Interviewer: The target is a host attachment protein from Bacteroidota: MTRNMGIWIDGSKAVIIELNGDEAIIQEVLANVDYRERIPGEGKNAAGFGNQYFDMEHRKEHRIQDQRKHFLDNVRTHALSADQLVVFGPAGTKTELEKMFRLDHIMAGKLLAVHTAPVMTHNQMTAWIRKYFKNTHVEL

The starting nanobody, numbered sequentially along its chain, is: EVQLVESGGGLVQTGDSLRLSCAASGSDISSLLMAWFRQAPGKQRELVARVGASGGTKYADFAKVRFTISRDTAKQTVYLQMSSLRPEDTAVYYCAVLAPFDNYWGQGTQVTVSS

Folding the sequences together gives this model.
């Protein structure tokens, strides 16, 4: 039994949908990336210049990079069961996932395509994925 | 919008080899699922082979041994190497991008295999 999977992904989450006959198994992986700095009263430093602000930007960048890596690793873990997969979504996160999958011996063999797609409901994502695998599995 | 142009078809004899090419323009095909189909007179269009974004391939049963699909991302080109050709392989061969709603097709290239 071929396990067909679609991954809708953006900067905040991935929706992982495995097709099982007439059923669809839907899992959601949240990115949990905090793009805002956690220092209260951000305007308190408006009059000052200095290393404190520069250091905050460096810590923010490092935290964001770590959180995105963790997110993409979690997506990979949820996708390991797939035999064939397609990735779709609105922005650059799908491209980051593609790069990771191409360097991964296990995932590279599974990745059929990466497509641009808008924000969607789970029902729309499921319909998109069903059409994709129907069109790509033309029976001989 | 992607445009696909097939080439490499022609009249050959049973047992010959041919290499078909599909040149893509207008969009980058490196992340797309690409395929070759064929349509013989009076028959429905059928899948020959497909190649995924990361190089995974799948073949129709008739093509598994005799045909090889490949892609060259730098040239934006997909190939179908056909060997041990038979009269039954006579068809118009089409290159396609497989997509969820409408596939994108080239114009096709004729392959005719004589006895």
């Amino acid at each position: 039994m071929t396990r067909n999977m679609g991954i809708w992904i953006d900067g905040s989450k991935a929706v992982i949908i495995e097709l099982n006959g007439d059923e669809a198994i839907i899992q959601e992986v949240l990115a949990n990336v905090d793009y805002r700095e956690r220092i209260p009263g951000e305007g308190k430093n408006a009059a000052g210049f200095g290393n404190q602000y520069f250091d905050m930007e460096h810590r923010k960048e490092h935290r964001i990079q770590d959180q995105r890596k963790h997110f993409l690793d979690n997506v990979r873990t949820h996708a390991l069961s797939a035999d064939q997969l397609v990735v779709f979504g609105p922005a650059g996160t799908k491209t980051e996932l593609e790069k990771m999958f191409r360097l991964d011996h296990i995932m590279a063999g599974k990745l059929l395509a990466v497509h641009t797609a808008p924000v969607m409901t789970h029902n729309q994502m499921t319909a998109w994925i069903r059409k994709y695998f129907k069109n790509t599995h033309v029976e001989l | 919008e992607v445009q696909l142009v097939e080439s490499g078809g022609g009249l050959v004899q049973t047992g010959d080899s041919l290499r078909l090419s599909c040149a893509a323009s207008g969009s980058d095909i490196s992340s797309l699922l690409m395929a070759w189909f064929r349509q013989a007179p009076g028959k429905q269009r059928e899948l020959v082979a497909r190649v995924g974004a990361s190089g995974g391939t799948k073949y129709a049963d008739f093509a598994k041994v005799r045909f090889t699909i490949s892609r060259d991302t730098a040239k934006q080109t997909v190939y179908l190497q056909m060997s041990s050709l038979r009269p039954e392989d006579t068809a118009v061969y089409y290159c396609a991008v497989l997509a969820p709603f409408d596939n994108y097709w080239g114009q096709g290239t004729q392959v005719t295999v004589s006895s």

All structures and binding effects here come from computation rather than measurement.

The first variant changes the binder's CDR2, with A to G at position 53 and S to R at position 54. What happens?

Designer: The predicted effect is strongly negative. Binder A53 forms backbone hydrogen bonds with target R102 and L112, which glycine loses, perhaps through added flexibility. Binder S54 rests against target A108, while arginine only grazes that area. The starting design remains the parent.

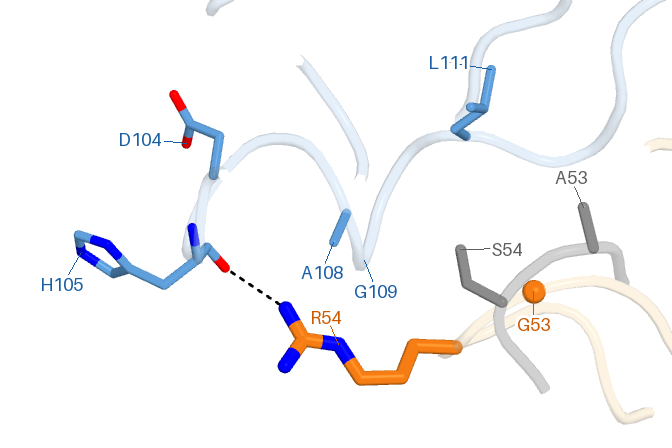
A to G at 53 and S to R at 54 near target A108 and L111, with old side chains gray (overlaid on the new pose), new ones orange and target residues blue. Throughout, dashed lines are the polar contacts of just the one model drawn; the description keeps to bonds found in a majority of the models.

Interviewer: What about L to V at position 33, in CDR1, and P to I at position 100, in CDR3?

Designer: That pair has a strongly negative predicted effect. The parent's L33 touches target L112 and Y132, and its P100 touches target W128 and Y132. The variant cannot be placed reliably, so which contact suffers is unclear.

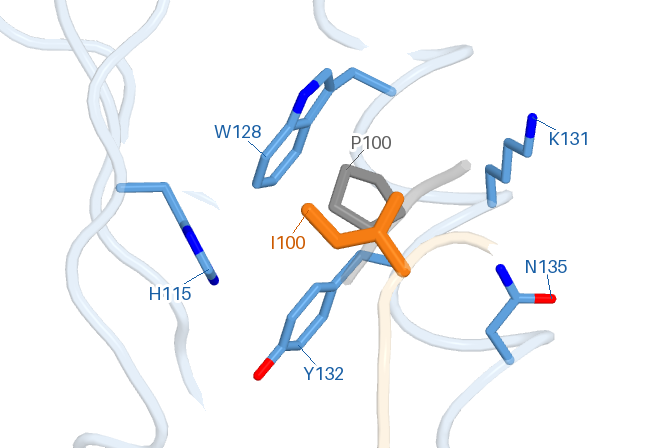
P to I at 100, beside target W128, Y132 and N135.

Interviewer: And S to V at position 54, with F to P at position 101?

Designer: The predicted effect is neutral, so the parent stays. Valine extends the contact from target A108 to R102 and L111, while proline gives up phenylalanine's packing against target W128 and K131. Gain and loss may cancel.

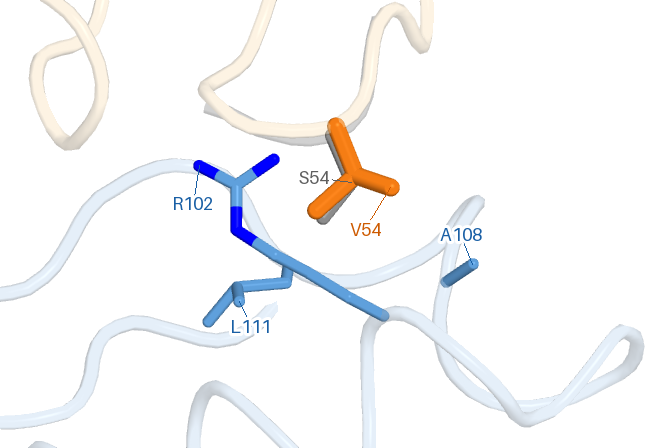
S to V at 54, with target R102, A108 and L111.

Interviewer: How about L to I at position 33 and S to D at position 54?

Designer: Strongly negative, in the prediction. Isoleucine keeps leucine's partners and adds target T136. Aspartate shifts from target A108 to G109 and a backbone bond with L111, while binder R50 loses its hydrogen bond to target Q84. A charge may sit poorly in this largely nonpolar spot.

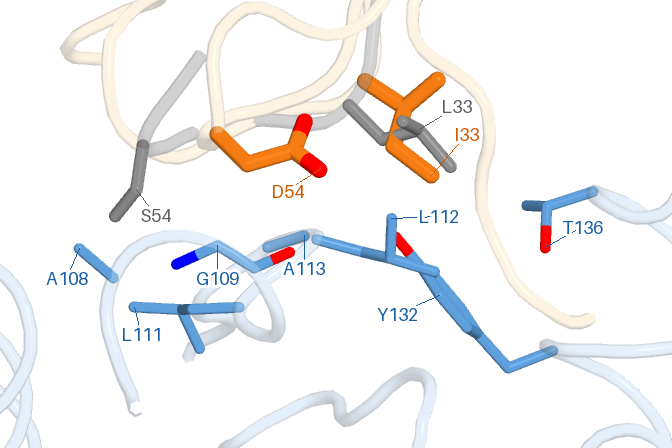
L to I at 33 and S to D at 54, among target G109, L111, L112 and Y132.

Interviewer: Suppose we take L to F at position 32 and A to Y at position 53?

Designer: The predicted effect is heavily negative, and no dependable binding arrangement emerges. The parent's A53 lies close against the target backbone at L112, where tyrosine may not fit, though the pair leaves the cause open.

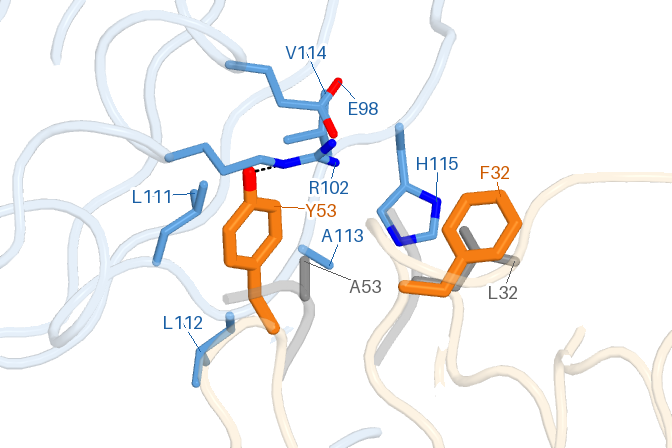
L to F at 32 and A to Y at 53, near target R102, L112 and H115.

Interviewer: What of S to L at position 30 and S to K at position 54?

Designer: Their predicted effect is also strongly negative. In the parent, the backbone of S30 bonds to target R102, and S54 meets target A108. The variant's placement is too uncertain to say what replaces these contacts.

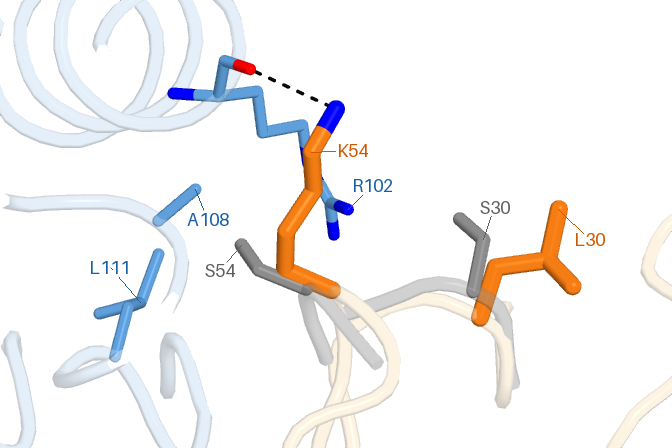
S to L at 30 and S to K at 54, around target R102 and A108.

Interviewer: Then S to Y at position 31, with L to I at position 32?

Designer: The predicted effect is plainly negative. Tyrosine keeps the backbone bond to target V114 and packs against T95, E98 and V114, but loses serine's hydrogen bond to E98, which may matter more. Isoleucine, like leucine, only brushes the target.

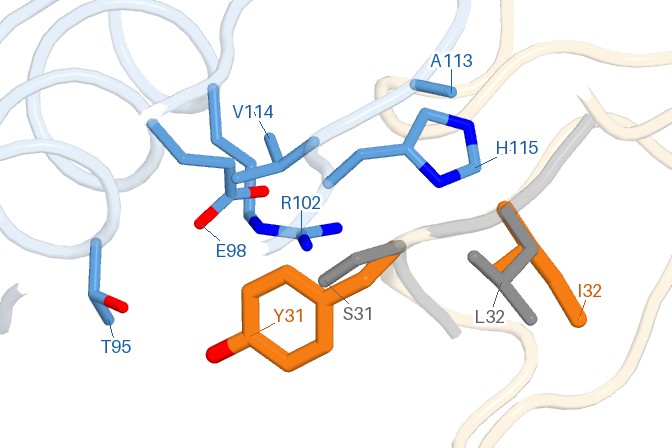
S to Y at 31 and L to I at 32, by target E98, V114 and H115.

Interviewer: How do K to Q at position 58 and F to W at position 101 fare?

Designer: Their predicted effect is negligible, and neither is kept. Glutamine skims target Q84, where lysine has no consistent partner. Tryptophan retains phenylalanine's contact with target W128 but not K131, so the bigger ring seems to add little.

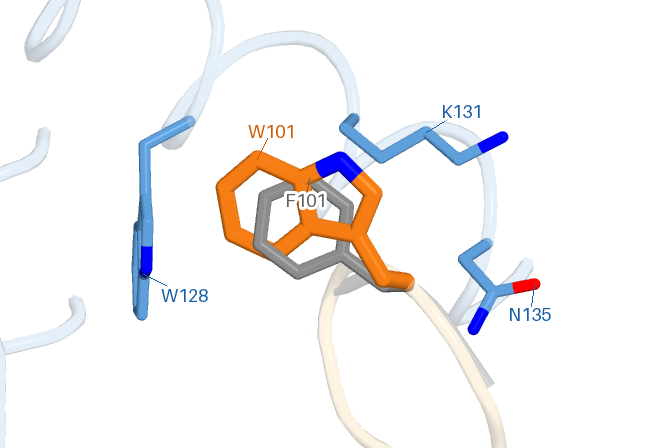
F to W at 101, with target W128 and K131.

Interviewer: And L to F at position 33, plus K to V at position 58?

Designer: The prediction is sharply negative, with no trustworthy pose. Binder K58 has little contact to lose, so I suspect the ring fits poorly where binder L33 meets target L112 and Y132.

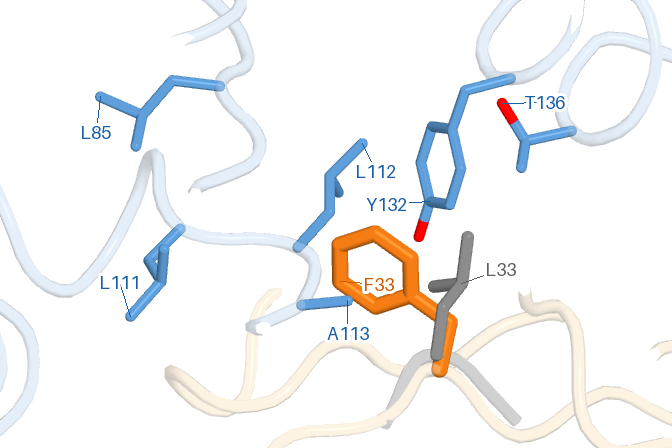
L to F at 33 near target L112 and Y132, overlaid on the parent's pose.

Interviewer: What follows from A to S at position 53 and A to L at position 99?

Designer: The predicted effect is positive, and this variant becomes the parent. Serine keeps the backbone bond to target L112, though not the one to R102, which binder S54 now rests against. Leucine trades alanine's backbone bond to target N135 for light contact with H115, N135 and T136. These contacts don't readily explain the gain.

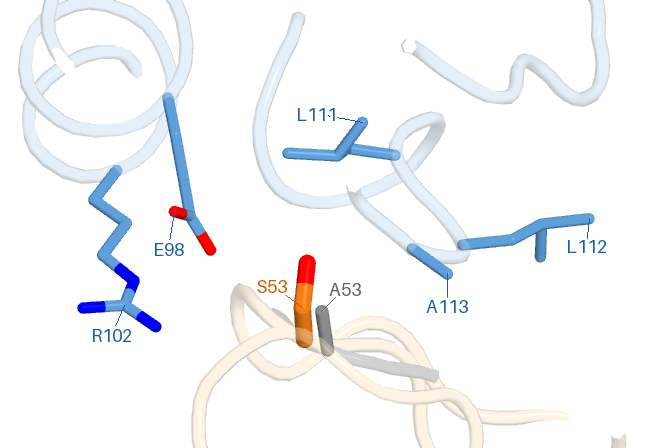
A to S at 53, beside target R102 and L112.

Interviewer: From there, S to E at position 53 and P to Y at position 100?

Designer: Together they have a strongly negative predicted effect, and the complex becomes uncertain. Binder S53 bonds to the backbone of target L112, and binder P100 nestles among target H115, W128 and Y132. Either site may be too cramped for its larger replacement.

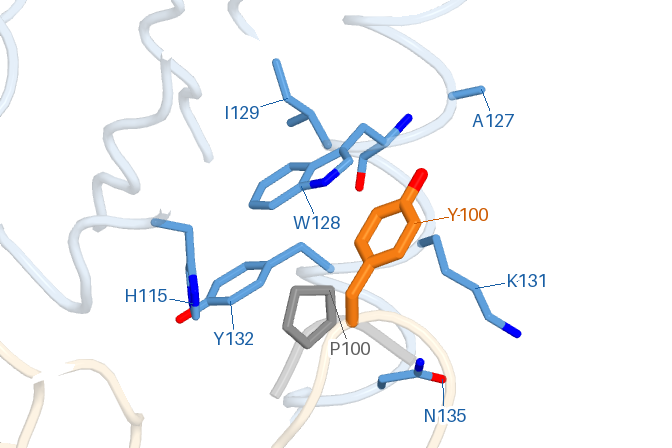
P to Y at 100, among target H115, W128 and Y132.

Interviewer: What about L to Y at both position 32 and position 99?

Designer: The predicted effect is clearly negative. Both tyrosines press against target H115, which the leucines touch only lightly. The rings may be competing for one small surface.

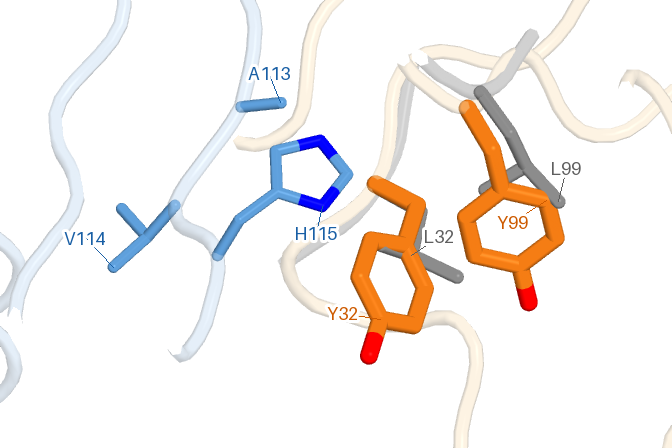
L to Y at 32 and 99, with target V114 and H115.

Interviewer: And L to F at position 99, with F to S at position 101?

Designer: Here the predicted effect is strongly negative. The new phenylalanine meets target H115 and bonds through its backbone to N135. Serine, however, surrenders the old ring's packing on target W128 and K131 with little in return, which may be the cost.

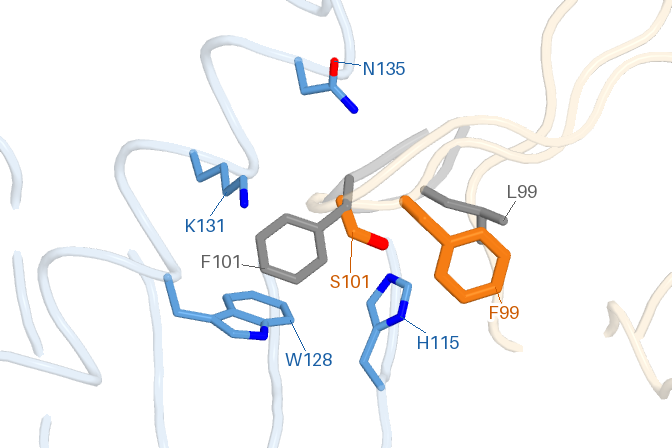
L to F at 99 and F to S at 101, near target H115, W128 and K131.

Interviewer: How about P to V at position 100 and F to D at position 101?

Designer: This gives a positive predicted effect, and both mutations enter the parent. Valine keeps proline's contacts with target W128 and Y132 and its backbone bond to N135, while exchanging H115 for K131. Aspartate replaces ring packing with a salt bridge to target K131. That charge pairing, which serine cannot offer, plausibly helps, though valine may contribute too.

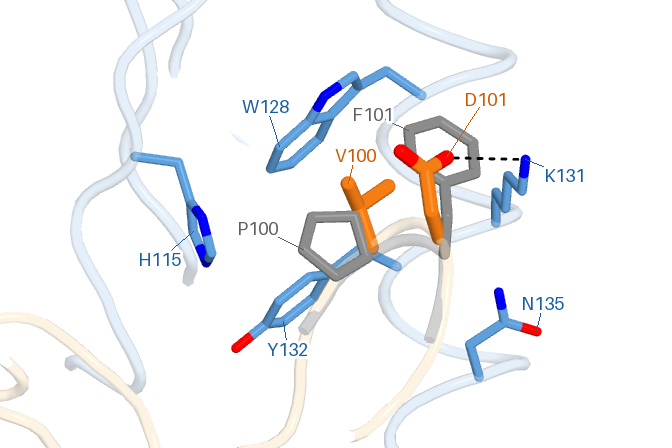
P to V at 100 and F to D at 101, with target W128, K131 and Y132.

Interviewer: What do S to A at position 54 and G to N at position 56 do?

Designer: The predicted effect is about nil, so the parent is unchanged. Alanine keeps target A108 and swaps R102 for L111, and asparagine bonds to the backbone of target G109. Perhaps offsetting this, binder R50 leaves target L112 and binder N103 loses its bond to target N135.

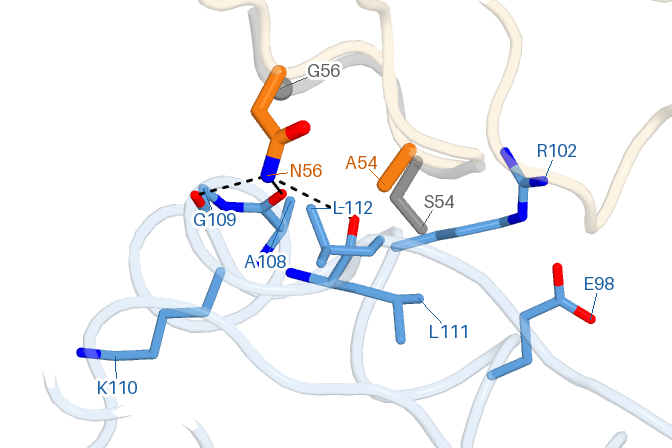
S to A at 54 and G to N at 56, by target A108, G109 and L111.

Interviewer: And L to F at position 32, alongside S to A at position 54?

Designer: The predicted effect is positive, making this the new parent. Phenylalanine turns a glancing contact into packing against target H115, and binder S31 settles onto target V114. Alanine adds target L111 to serine's R102 and A108. Both appeared earlier in pairs that brought no gain, so context seems to matter.

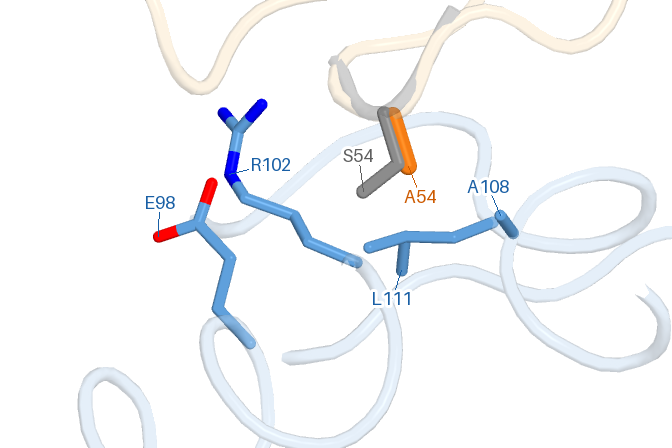
S to A at 54, among target R102, A108 and L111.

Interviewer: What about K to F at position 58 and L to N at position 98?

Designer: The predicted effect is strongly negative. In this parent, K58 touches target L140, a contact phenylalanine loses. Asparagine leaves leucine's partner, target T136, for Y132 and the backbone of N135. Binder V100 loses target K131 and Y132, and binder S30 its bond to target R102, suggesting a wider shift.

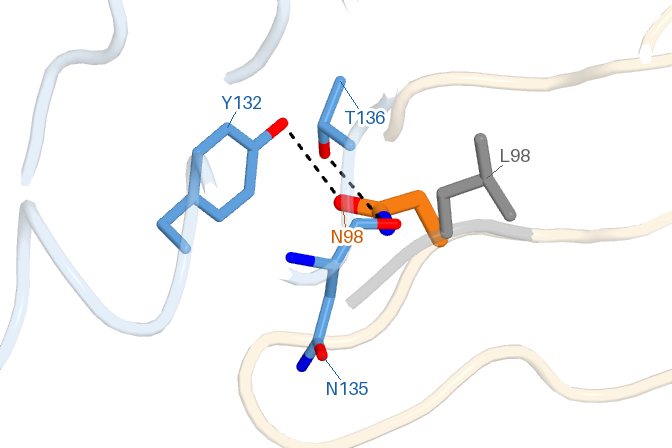
L to N at 98, near target Y132, N135 and T136.

Interviewer: Which design comes out best?

Designer: The one carrying F32, S53, A54, L99, V100 and D101, whose predicted binding is far better than the start's, with a confidently modelled interface: EVQLVESGGGLVQTGDSLRLSCAASGSDISSFLMAWFRQAPGKQRELVARVGSAGGTKYADFAKVRFTISRDTAKQTVYLQMSSLRPEDTAVYYCAVLLVDDNYWGQGTQVTVSS

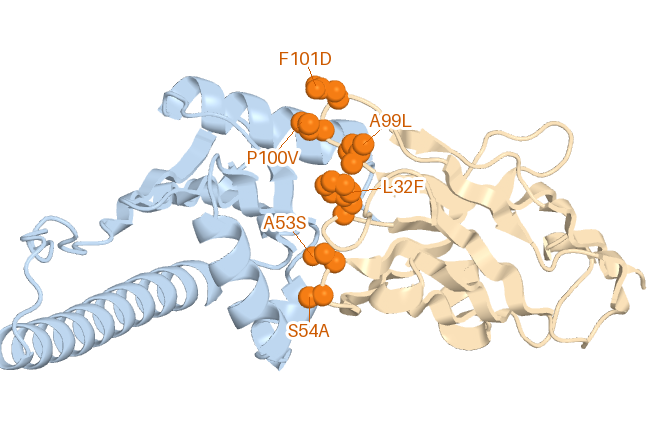
The final complex, with the target pale blue, the binder pale orange and the changed side chains as orange spheres.

Interviewer: So what does this target want from a binder?

Designer: Because mutations came in pairs, single-position preferences are inferences. The predictions favor small residues at binder positions 31, 53 and 54: serine at 31 bonding to target E98 and V114, serine at 53 bonding through its backbone to target R102 and L112, and alanine at 54 against target A108 and L111. Binder S30 and R50 add hydrogen bonds to target R102 and Q84.

For nonpolar packing, they favor the binder's F32 and L99 against target H115, its L33 and L98 around target L112 and T136, and a compact valine at 100 against target W128 and Y132. An acid at 101 complements target K131.

They disfavor variants that replace binder L33, put a charge at 54, glycine or a large residue at 53, or a ring at 99. Extra contact alone is not enough, especially where existing hydrogen bonds are lost.